Side-chain swaps in a nanobody against an HTH Crp-type domain protein

A phenylalanine on a β-strand marked the site, with acidic residues nearby and a short helix to one side. It belonged to an HTH crp-type domain-containing protein from Eubacteriales, and the binder was a 117-residue nanobody. All structures and outcomes here were computed from models of the interface, and none was measured.

Target sequence, possibly one domain of the protein: MSVNFRKIIQYITSSEYRYPLNNEFLELLHKEDLKIEFADKNELLISNEMPSNYIFLLLDGYCRTEKYSASGKLLKSIAAGPIQIYGLFEAVHPTLTQHTATIRCITSCAYIRILNKRYIDELLADPAFGWGNIQYLSSFINQVLTENDSLLLNNTRDKLLLQLYQYCPGTRFPTILKVKKEELAQILNISLRTLYRQLDFLYSEGLISSSRGKILITEIQYYKIQDILNGLF

Starting nanobody: QVQLVESGGGLVQAGDSLRLSCAASGRFFILLPAGWFRQAPGKERERVASINPSGSETDYADSVKGRFTISRDNAKRTLYLQMNTLKPEDTAVYYCAAKRNSRWRYWGQGTQVTVSS

Modelled complex:
């Protein structure tokens, strides 16, 4: 019995996960014949019209979930970086046969596709792999609940702070955020002009810094932002 | 986004060895299969060797098996081709390449290897 899927999910869900995918992880993917695929910025990783046949493991880059509400409004979720397991919800759901949302690449992305049957067979065969996936889904639910808290926030500054905080892994400092300002404005549903004004306020308050045109967050800034956010909820 | 630059080419005598290097830029390089190609005058470009992202699996053209060794150092983002027992038939421009979505998408400008009798 191969335990390589267990090792892959443990690597991905570890609080110590590090961006550079090392040769050990790359070899696990090779042993399981999991080929890394790439998508360009703005490409759809998943269309909501697609049958749910694959689970997509995001290894590098940022994606956003898009769906239409019952009233026809286009809803855009928070942008999420690695690691994400897209399609897992649909694959394990007792009645869903199609993807429930569109996944759009905000940056160029690297990912893996895994057939649902193969993934589910591994879940059923290896309790530790199954547990890792339950932990992933639990964390995803917590993130959704946190995003709902953002809907309760009254002002753009606090929403921006929450979004910036969510981009930080919390384990390596200083963090340089890769998200483009145009994409961040879209995520927050504000004009680019409004975003720059709010960023200027945060720079002036010393909560964020700039490095070569990108947003930089130091360890001290991260914990100051965390304290502010904790006071809002 | 991946840029590739070859080095190490030159003029050598039959039986000599050469080591080619390929310096890569771009965050995705270590995730890509990579390879060496060559093009002799008047001939089409041909694959010489290829290597998977981790470096654990390699493949070689029949004409170079046992003489050439492909390797990579992902920490340095560098691809290598060790060429031993060179023959005049090995004379060509050698290209570093990386594969994206089943296609060889990224190419260097090439380095000349000339093997005299």
């Amino acid at each position: 019995m191969s335990v390589n899927f267990r090792k892959i999910i443990q690597y991905i869900t570890s609080s110590e996960y590090r961006y550079p995918l090392n040769n050990e992880f790359l070899e696990l993917l090779h042993k399981e014949d999991l080929k890394i695929e790439f998508a360009d910025k703005n490409e759809l990783l998943i269309s909501n019209e697609m049958p749910s046949n694959y689970i997509f493991l995001l290894l590098d880059g940022y994606c956003r979930t898009e769906k239409y509400s019952a009233s026809g409004k286009l809803l855009k979720s928070i942008a999420a970086g690695p690691i994400q397991i897209y399609g897992l919800f649909e694959a394990v759901h007792p009645t869903l046969t199609q993807h429930t949302a569109t996944i759009r690449c905000i940056t160029s992305c690297a990912y893996i596709r895994i057939l649902n049957k193969r993934y589910i067979d591994e879940l059923l065969a290896d309790p530790a792999f199954g547990w890792g996936n339950i932990q992933y889904l639990s964390s995803f639910i917590n993130q959704v609940l946190t995003e709902n808290d953002s809907l309760l926030l009254n002002n753009t500054r606090d929403k921006l702070l929450l979004q910036l905080y969510q981009y930080c892994p919390g384990t390596r400092f200083p963090t340089i955020l890769k998200v483009k300002k145009e994409e961040l404005a879209q995520i927050l549903n504000i004009s680019l002009r409004t975003l720059y004004r709010q960023l200027d306020f945060l720079y002036s308050e010393g909560l964020i810094s700039s490095s070569r045109g990108k947003i930089l967050i130091t360890e001290i800034q991260y914990y100051k932002i965390q304290d502010i956010l904790n006071g809002l909820f | 986004q991946v840029q590739l630059v070859e080095s190490g080419g030159g003029l050598v005598q039959a039986g000599d060895s050469l080591r080619l290097s390929c310096a890569a830029s771009g965050r995705f390089f270590i995730l890509l299969p990579a390879g060496w190609f060559r093009q002799a005058p008047g001939k089409e470009r041909e694959r010489v060797a290829s290597i998977n992202p981790s470096g654990s699996e390699t493949d070689y053209a029949d004409s170079v098996k046992g003489r050439f060794t492909i390797s990579r150092d992902n920490a340095k983002r560098t691809l290598y081709l060790q060429m031993n027992t060179l023959k005049p038939e090995d004379t060509a421009v050698y290209y570093c390449a990386a594969k994206r979505n089943s296609r060889w998408r990224y190419w260097g400008q090439g380095t000349q290897v000339t093997v005299s009798s």

Numbering is sequential along each chain and follows no antibody scheme. At the outset, the nanobody's CDR1 and CDR3 converged on that phenylalanine, Phe38, while CDR2 lay against the target helix bearing Leu26, Glu27 and His30. This design served as the current lead until a variant beat it.

1. R100H against the target: predicted to be unfavorable. Arg100, in CDR3, had packed on the target's Phe38 and formed a salt bridge with Asp40. With histidine there, the complex could not be modelled reliably. A shorter, mostly neutral side chain probably struggled to reach the carboxylate.

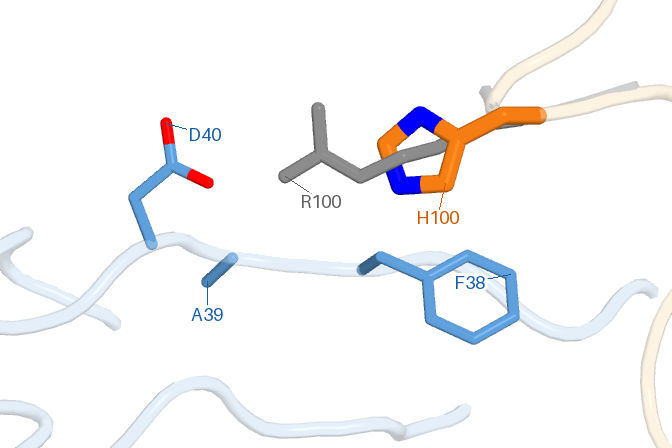
R100H near target Phe38, Ala39 and Asp40, with the old side chain gray, the new one orange and target residues blue. Each close-up shows one of several predicted models, with close polar atoms joined by dashes; the text goes by what most predictions agree on, which may be fewer bonds.

2. The L31R/L32R/S56A variant was predicted to bind far worse, and its placement was uncertain. Both CDR1 leucines had rested on the target's Phe38, Leu31 also reaching Leu21 and Ile36, while Ser56 in CDR2 had hydrogen-bonded to target Glu27. Pushing charges into a hydrophobic patch was a plausible cause, though the serine hydroxyl disappeared at the same time.

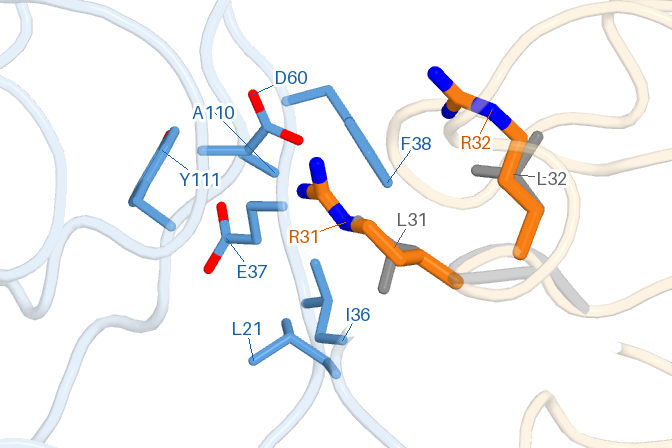
L31R/L32R laid onto the earlier design's pose, near target Leu21, Ile36, Phe38 and Ala110.

3. Binding was modelled for R27F/I30W/L32M, and these CDR1 swaps hurt it badly, leaving no trustworthy pose. Arg27 had formed a salt bridge with the target's Asp60 and hydrogen bonds to Ser108, which phenylalanine cannot do. Ile30 had only grazed target Leu21 and Leu26, and Leu32 had sat on Phe38. The loss could not be assigned to any one swap.

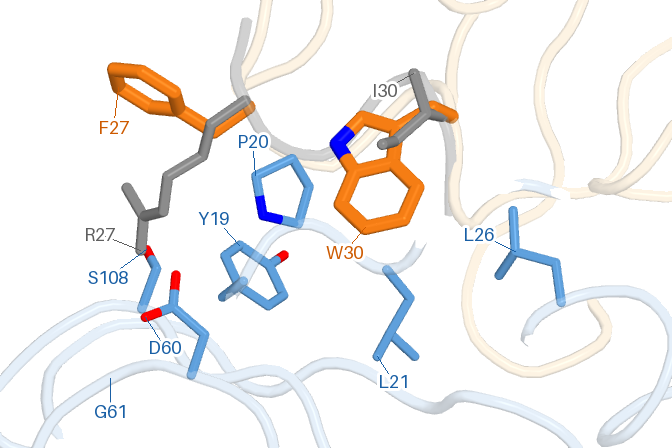
R27F/I30W near target Leu21, Leu26, Asp60 and Ser108.

4. As for R100Y, the nanobody's predicted binding ended up about the same, so the current lead stood. Tyrosine still packed on the target's Phe38 and replaced the Asp40 salt bridge with a hydrogen bond, while the nanobody's Arg27 lost its packing on Asp60. Position 100 apparently did not need a charge, and tyrosine may have supplied the reach that histidine lacked.

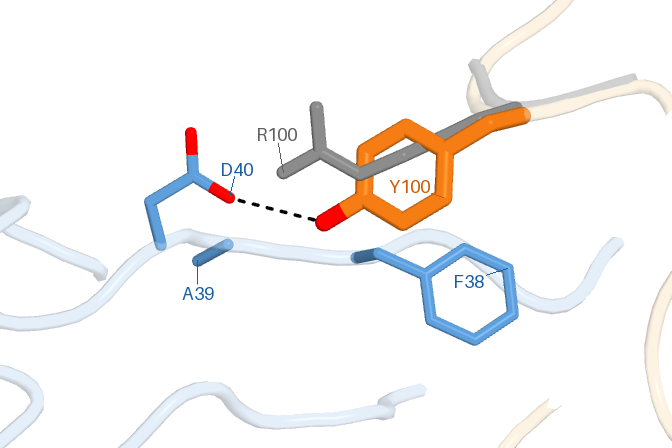
R100Y beside target Phe38, Ala39 and Asp40.

5. L31G/P53L came out strongly unfavorable in the prediction, with no dependable binding mode. Glycine removed the CDR1 side chain that had covered the target's Leu21, Ile36 and Phe38. Pro53 had merely brushed target Leu26, but replacing a proline could have loosened CDR2. Either change might have been responsible.

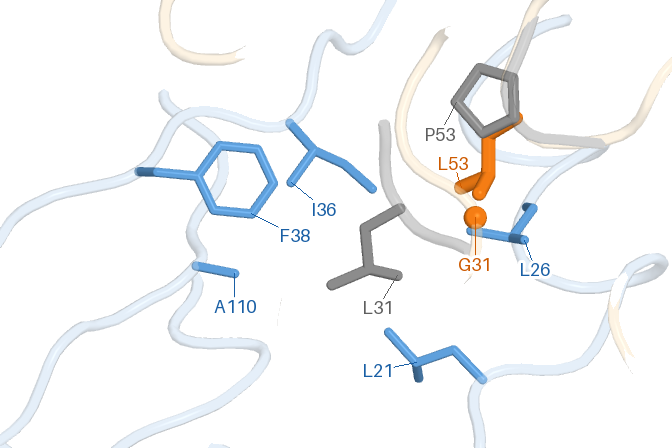
L31G/P53L laid onto the earlier design's pose, near target Leu21, Leu26, Ile36 and Phe38.

6. The I30S variant was expected to bind much worse, and the model could not settle on a complex. Ile30 had made only glancing contact with the target's Leu21 and Leu26, so the contacts did not explain so large a loss. Its hydrophobic bulk may have helped shape CDR1.

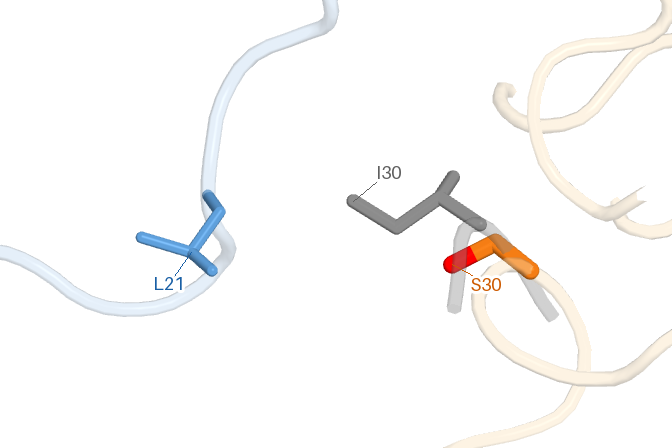
I30S beside target Leu21.

7. Binding was computed for S54E/S56L/R100E, which weakened it greatly and left the pose in doubt. Both CDR2 serines had hydrogen-bonded to the target's Glu27, and Arg100 had paired with Asp40. The swaps took away those donors and put carboxylates where they would face acidic target residues. Repulsion seemed likely, although no swap was tested separately.

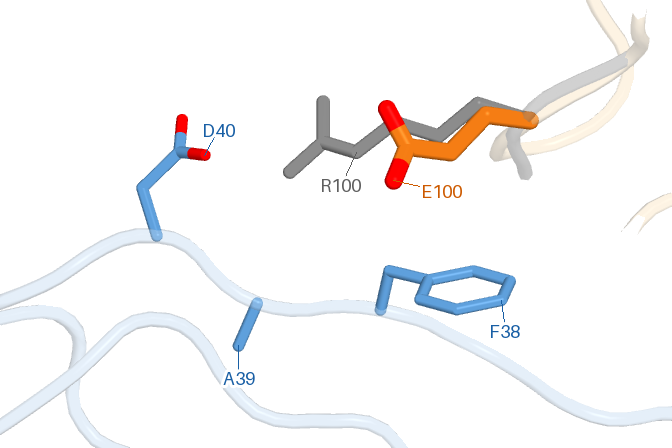
R100E laid onto the earlier design's pose, beside target Phe38, Ala39 and Asp40.

8. With I30L/R100F/N101M, the nanobody ended up far worse in predicted binding and could not be placed with confidence. In CDR3, Asn101 had packed on the target's Phe38 and hydrogen-bonded to its backbone. Methionine is a poor substitute for that amide, and Phe100 had no polar group to offer target Asp40. The marginal contact at Ile30 changed too, so the cause remained open.

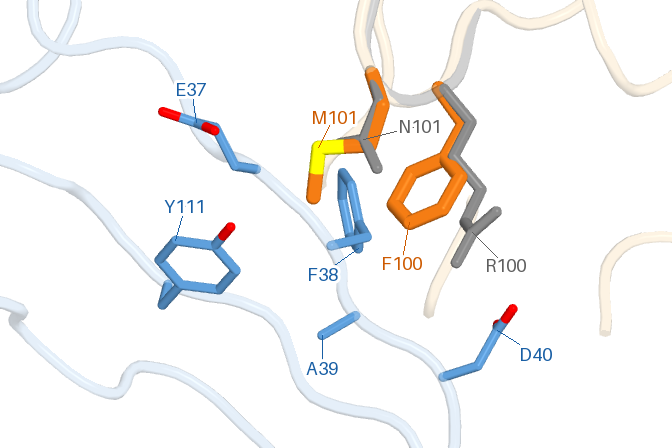
R100F/N101M laid onto the earlier design's pose, near target Glu37, Phe38 and Asp40.

9. F28Y/L31Y/R100Y against the target: strongly favorable by prediction, and the variant became the current lead. In CDR1, Phe28 had packed on the target's Phe38, Asp60 and the stretch from Ser108 to Ala110. Tyr28 kept most of that, reached Tyr19, and hydrogen-bonded to Asp60 and the backbone of Ser108 and Ala110. Tyr31 retained the leucine's contacts, spread onto target Tyr19, Pro20, Leu26 and Ala110, and hydrogen-bonded to the Leu21 backbone. The nanobody's Tyr100 packed on Phe38 without the old salt bridge, and Arg27 lost its bond to the Ser108 backbone. Since R100Y alone had been neutral, the gain probably came from the CDR1 tyrosines, whose rings covered hydrophobic surface while their hydroxyls could satisfy polar groups at its rim.

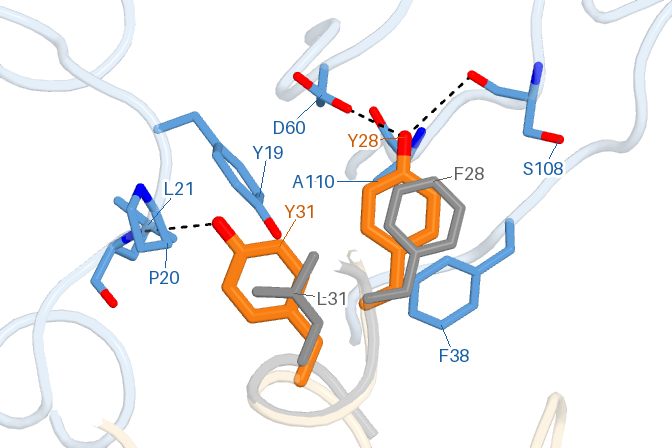
F28Y/L31Y among target Tyr19, Pro20, Leu21, Phe38, Asp60, Ser108 and Ala110.

10. The N52V/R105K variant was predicted to bind better and took over as the current lead. Asn52, in CDR2, had hardly met the target's Glu27 and His30, whereas valine packed against His30. Position 105 in CDR3 made no lasting contact as either arginine or lysine. The new packing was the likelier explanation, though the swaps were not separated.

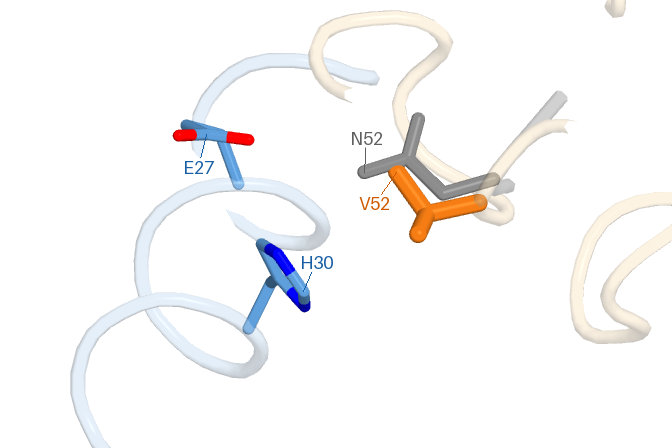
N52V beside target Glu27 and His30.

11. Binding was modelled for E57D, which neither helped nor hurt, and the current lead kept its glutamate. Both acids at this CDR2 position packed on the target's His30 and hydrogen-bonded to it. The contact seemed to tolerate a side chain shorter by one methylene.

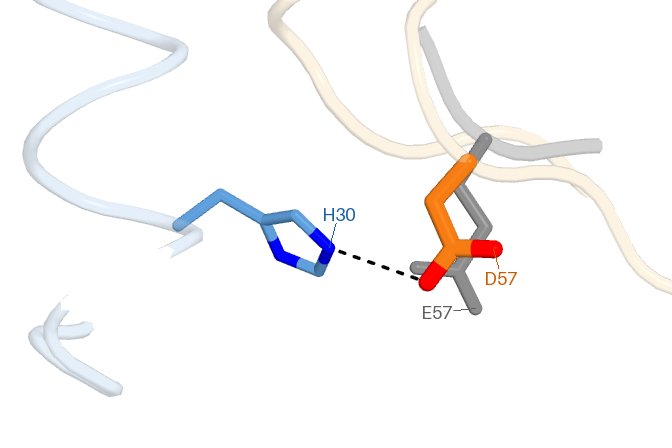
E57D beside target His30.

12. As for Y31F/S56G/S102T, predicted binding ended up far worse, without a credible pose. Phenylalanine lacked the hydroxyl with which Tyr31 could bond to the target's Leu21 backbone, and glycine removed the Ser56 bond to target Glu27. Ser102, in CDR3, had no regular partner. The result suggested that these hydroxyls mattered, without showing which.

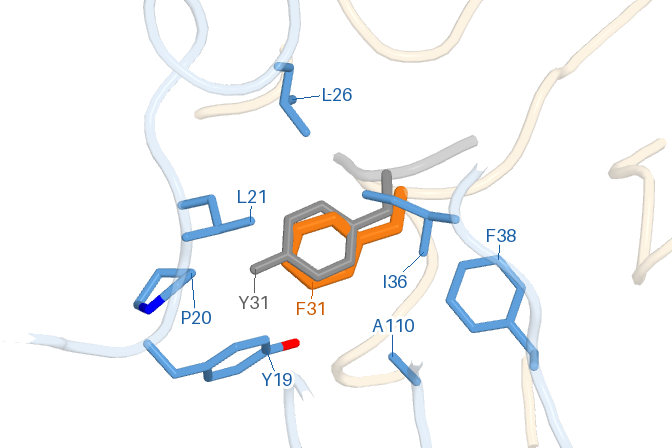
Y31F among target Tyr19, Pro20, Leu21, Leu26, Ile36 and Phe38.

13. I30Y/S54N was computed to be very unfavorable, and the docking became uncertain. In the current lead, Ile30 packed on the target's Pro20, while Ser54 lay against Leu26 and Glu27 and hydrogen-bonded to the latter. Both replacements were larger, so crowding at either position was possible.

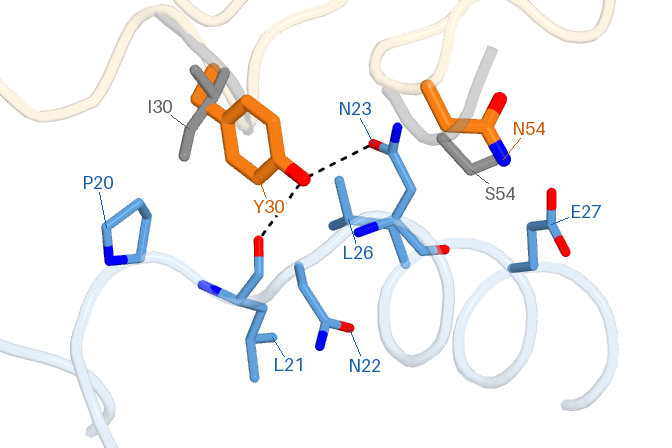
I30Y/S54N near target Pro20, Leu21, Leu26 and Glu27.

14. The R27N variant was expected to bind worse. By then the nanobody's Arg27 packed on the target's Tyr19, bonded to it through its own backbone and kept the salt bridge with Asp60. Asparagine held no steady contact, presumably being too short to cover the ring and having no charge for the acid.

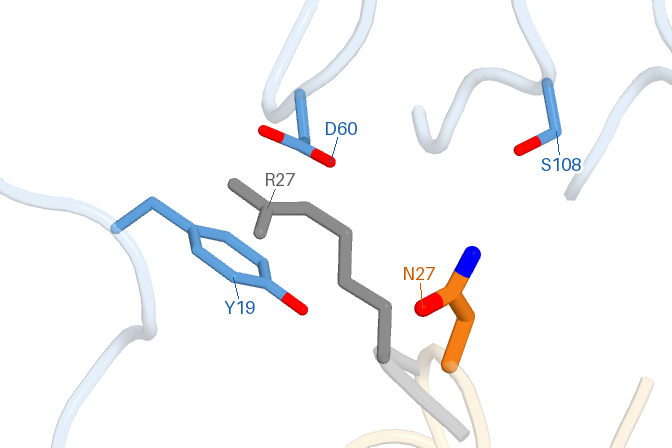
R27N near target Tyr19, Asp60 and Ser108.

15. Binding was computed for S56R, which hurt it. The nanobody's Ser56 had hydrogen-bonded to the target's Glu27, but arginine only packed against it and formed no salt bridge. A short hydroxyl seemed to fit this geometry better than a long side chain of complementary charge.

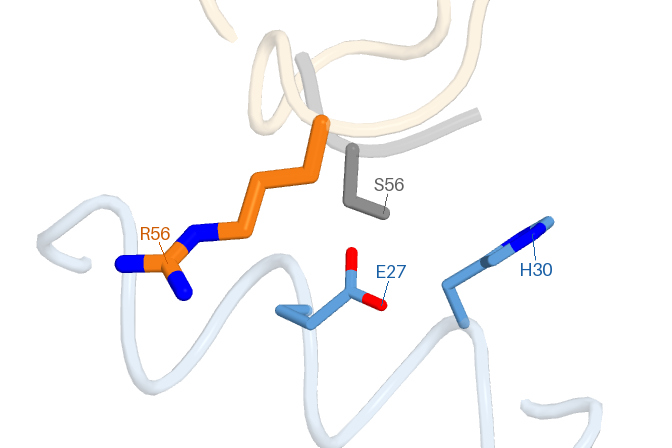
S56R beside target Glu27 and His30.

16. With L32M, the nanobody ended up binding better in the prediction, and this became the current lead. Methionine packed on the target's Phe38 as leucine had, and the nanobody's Asn101 gained packing on target Glu37. The flexible side chain may have let CDR3 settle closer. The same swap had appeared in step 3, where the accompanying changes now looked the likelier culprits.

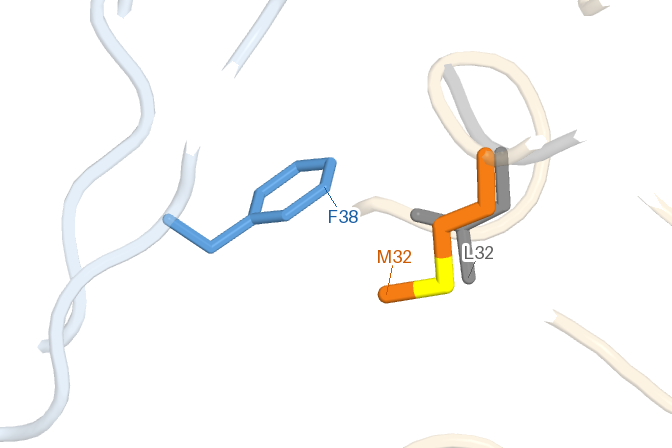
L32M beside target Phe38.

17. Y28F/M32L against the target: predicted to be strongly unfavorable. Phe28 kept most of the tyrosine's packing but lost target Tyr19 and the hydrogen bonds to Asp60 and the Ser108 backbone. Leu32 still touched Phe38, while the nanobody's Asn101 let go of Glu37. Undoing step 16 presumably explained part of the drop, and its size suggested that the Tyr28 hydroxyl contributed as well.

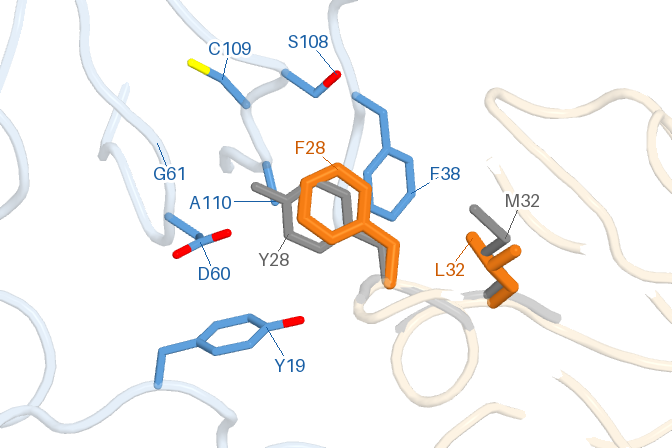
Y28F/M32L near target Tyr19, Phe38, Asp60, Ser108 and Ala110.

The best design was the one from step 16, carrying F28Y/L31Y/L32M/N52V/R100Y/R105K. It was predicted to bind far better than the starting nanobody, through a confidently modelled interface in which Tyr100 also hydrogen-bonded to the target's Asp40.

Final nanobody: QVQLVESGGGLVQAGDSLRLSCAASGRYFIYMPAGWFRQAPGKERERVASIVPSGSETDYADSVKGRFTISRDNAKRTLYLQMNTLKPEDTAVYYCAAKYNSRWKYWGQGTQVTVSS

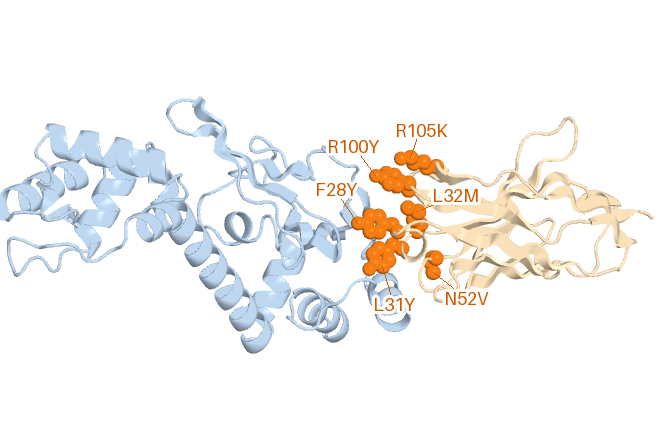
The whole final complex, with the target pale blue, the nanobody pale orange and the side chains that differ from the start as orange spheres.

Overall, the predictions favored a nanobody that covered the target's Phe38 and the neighbouring hydrophobic patch while satisfying the polar groups around them. CDR1 carried most of that interface, with tyrosines at 28 and 31 for packing and hydrogen bonds, methionine at 32 on Phe38, isoleucine at 30, and arginine at 27 for target Tyr19 and Asp60. In CDR2, the favored arrangement was small serines at 54 and 56 facing target Glu27, with valine at 52 and either acid at 57 against target His30. In CDR3, arginine or tyrosine suited position 100 near target Asp40, and Asn101 supplied a bond to the Phe38 backbone.

The predictions disfavored serine at nanobody position 30, asparagine at 27, arginine at 56 and histidine at 100, each tested alone. Less certainly, because the swaps came in groups, they argued against putting charges into the hydrophobic patch, setting acids opposite target Glu27 or Asp40, and removing the hydroxyls from the CDR1 tyrosines.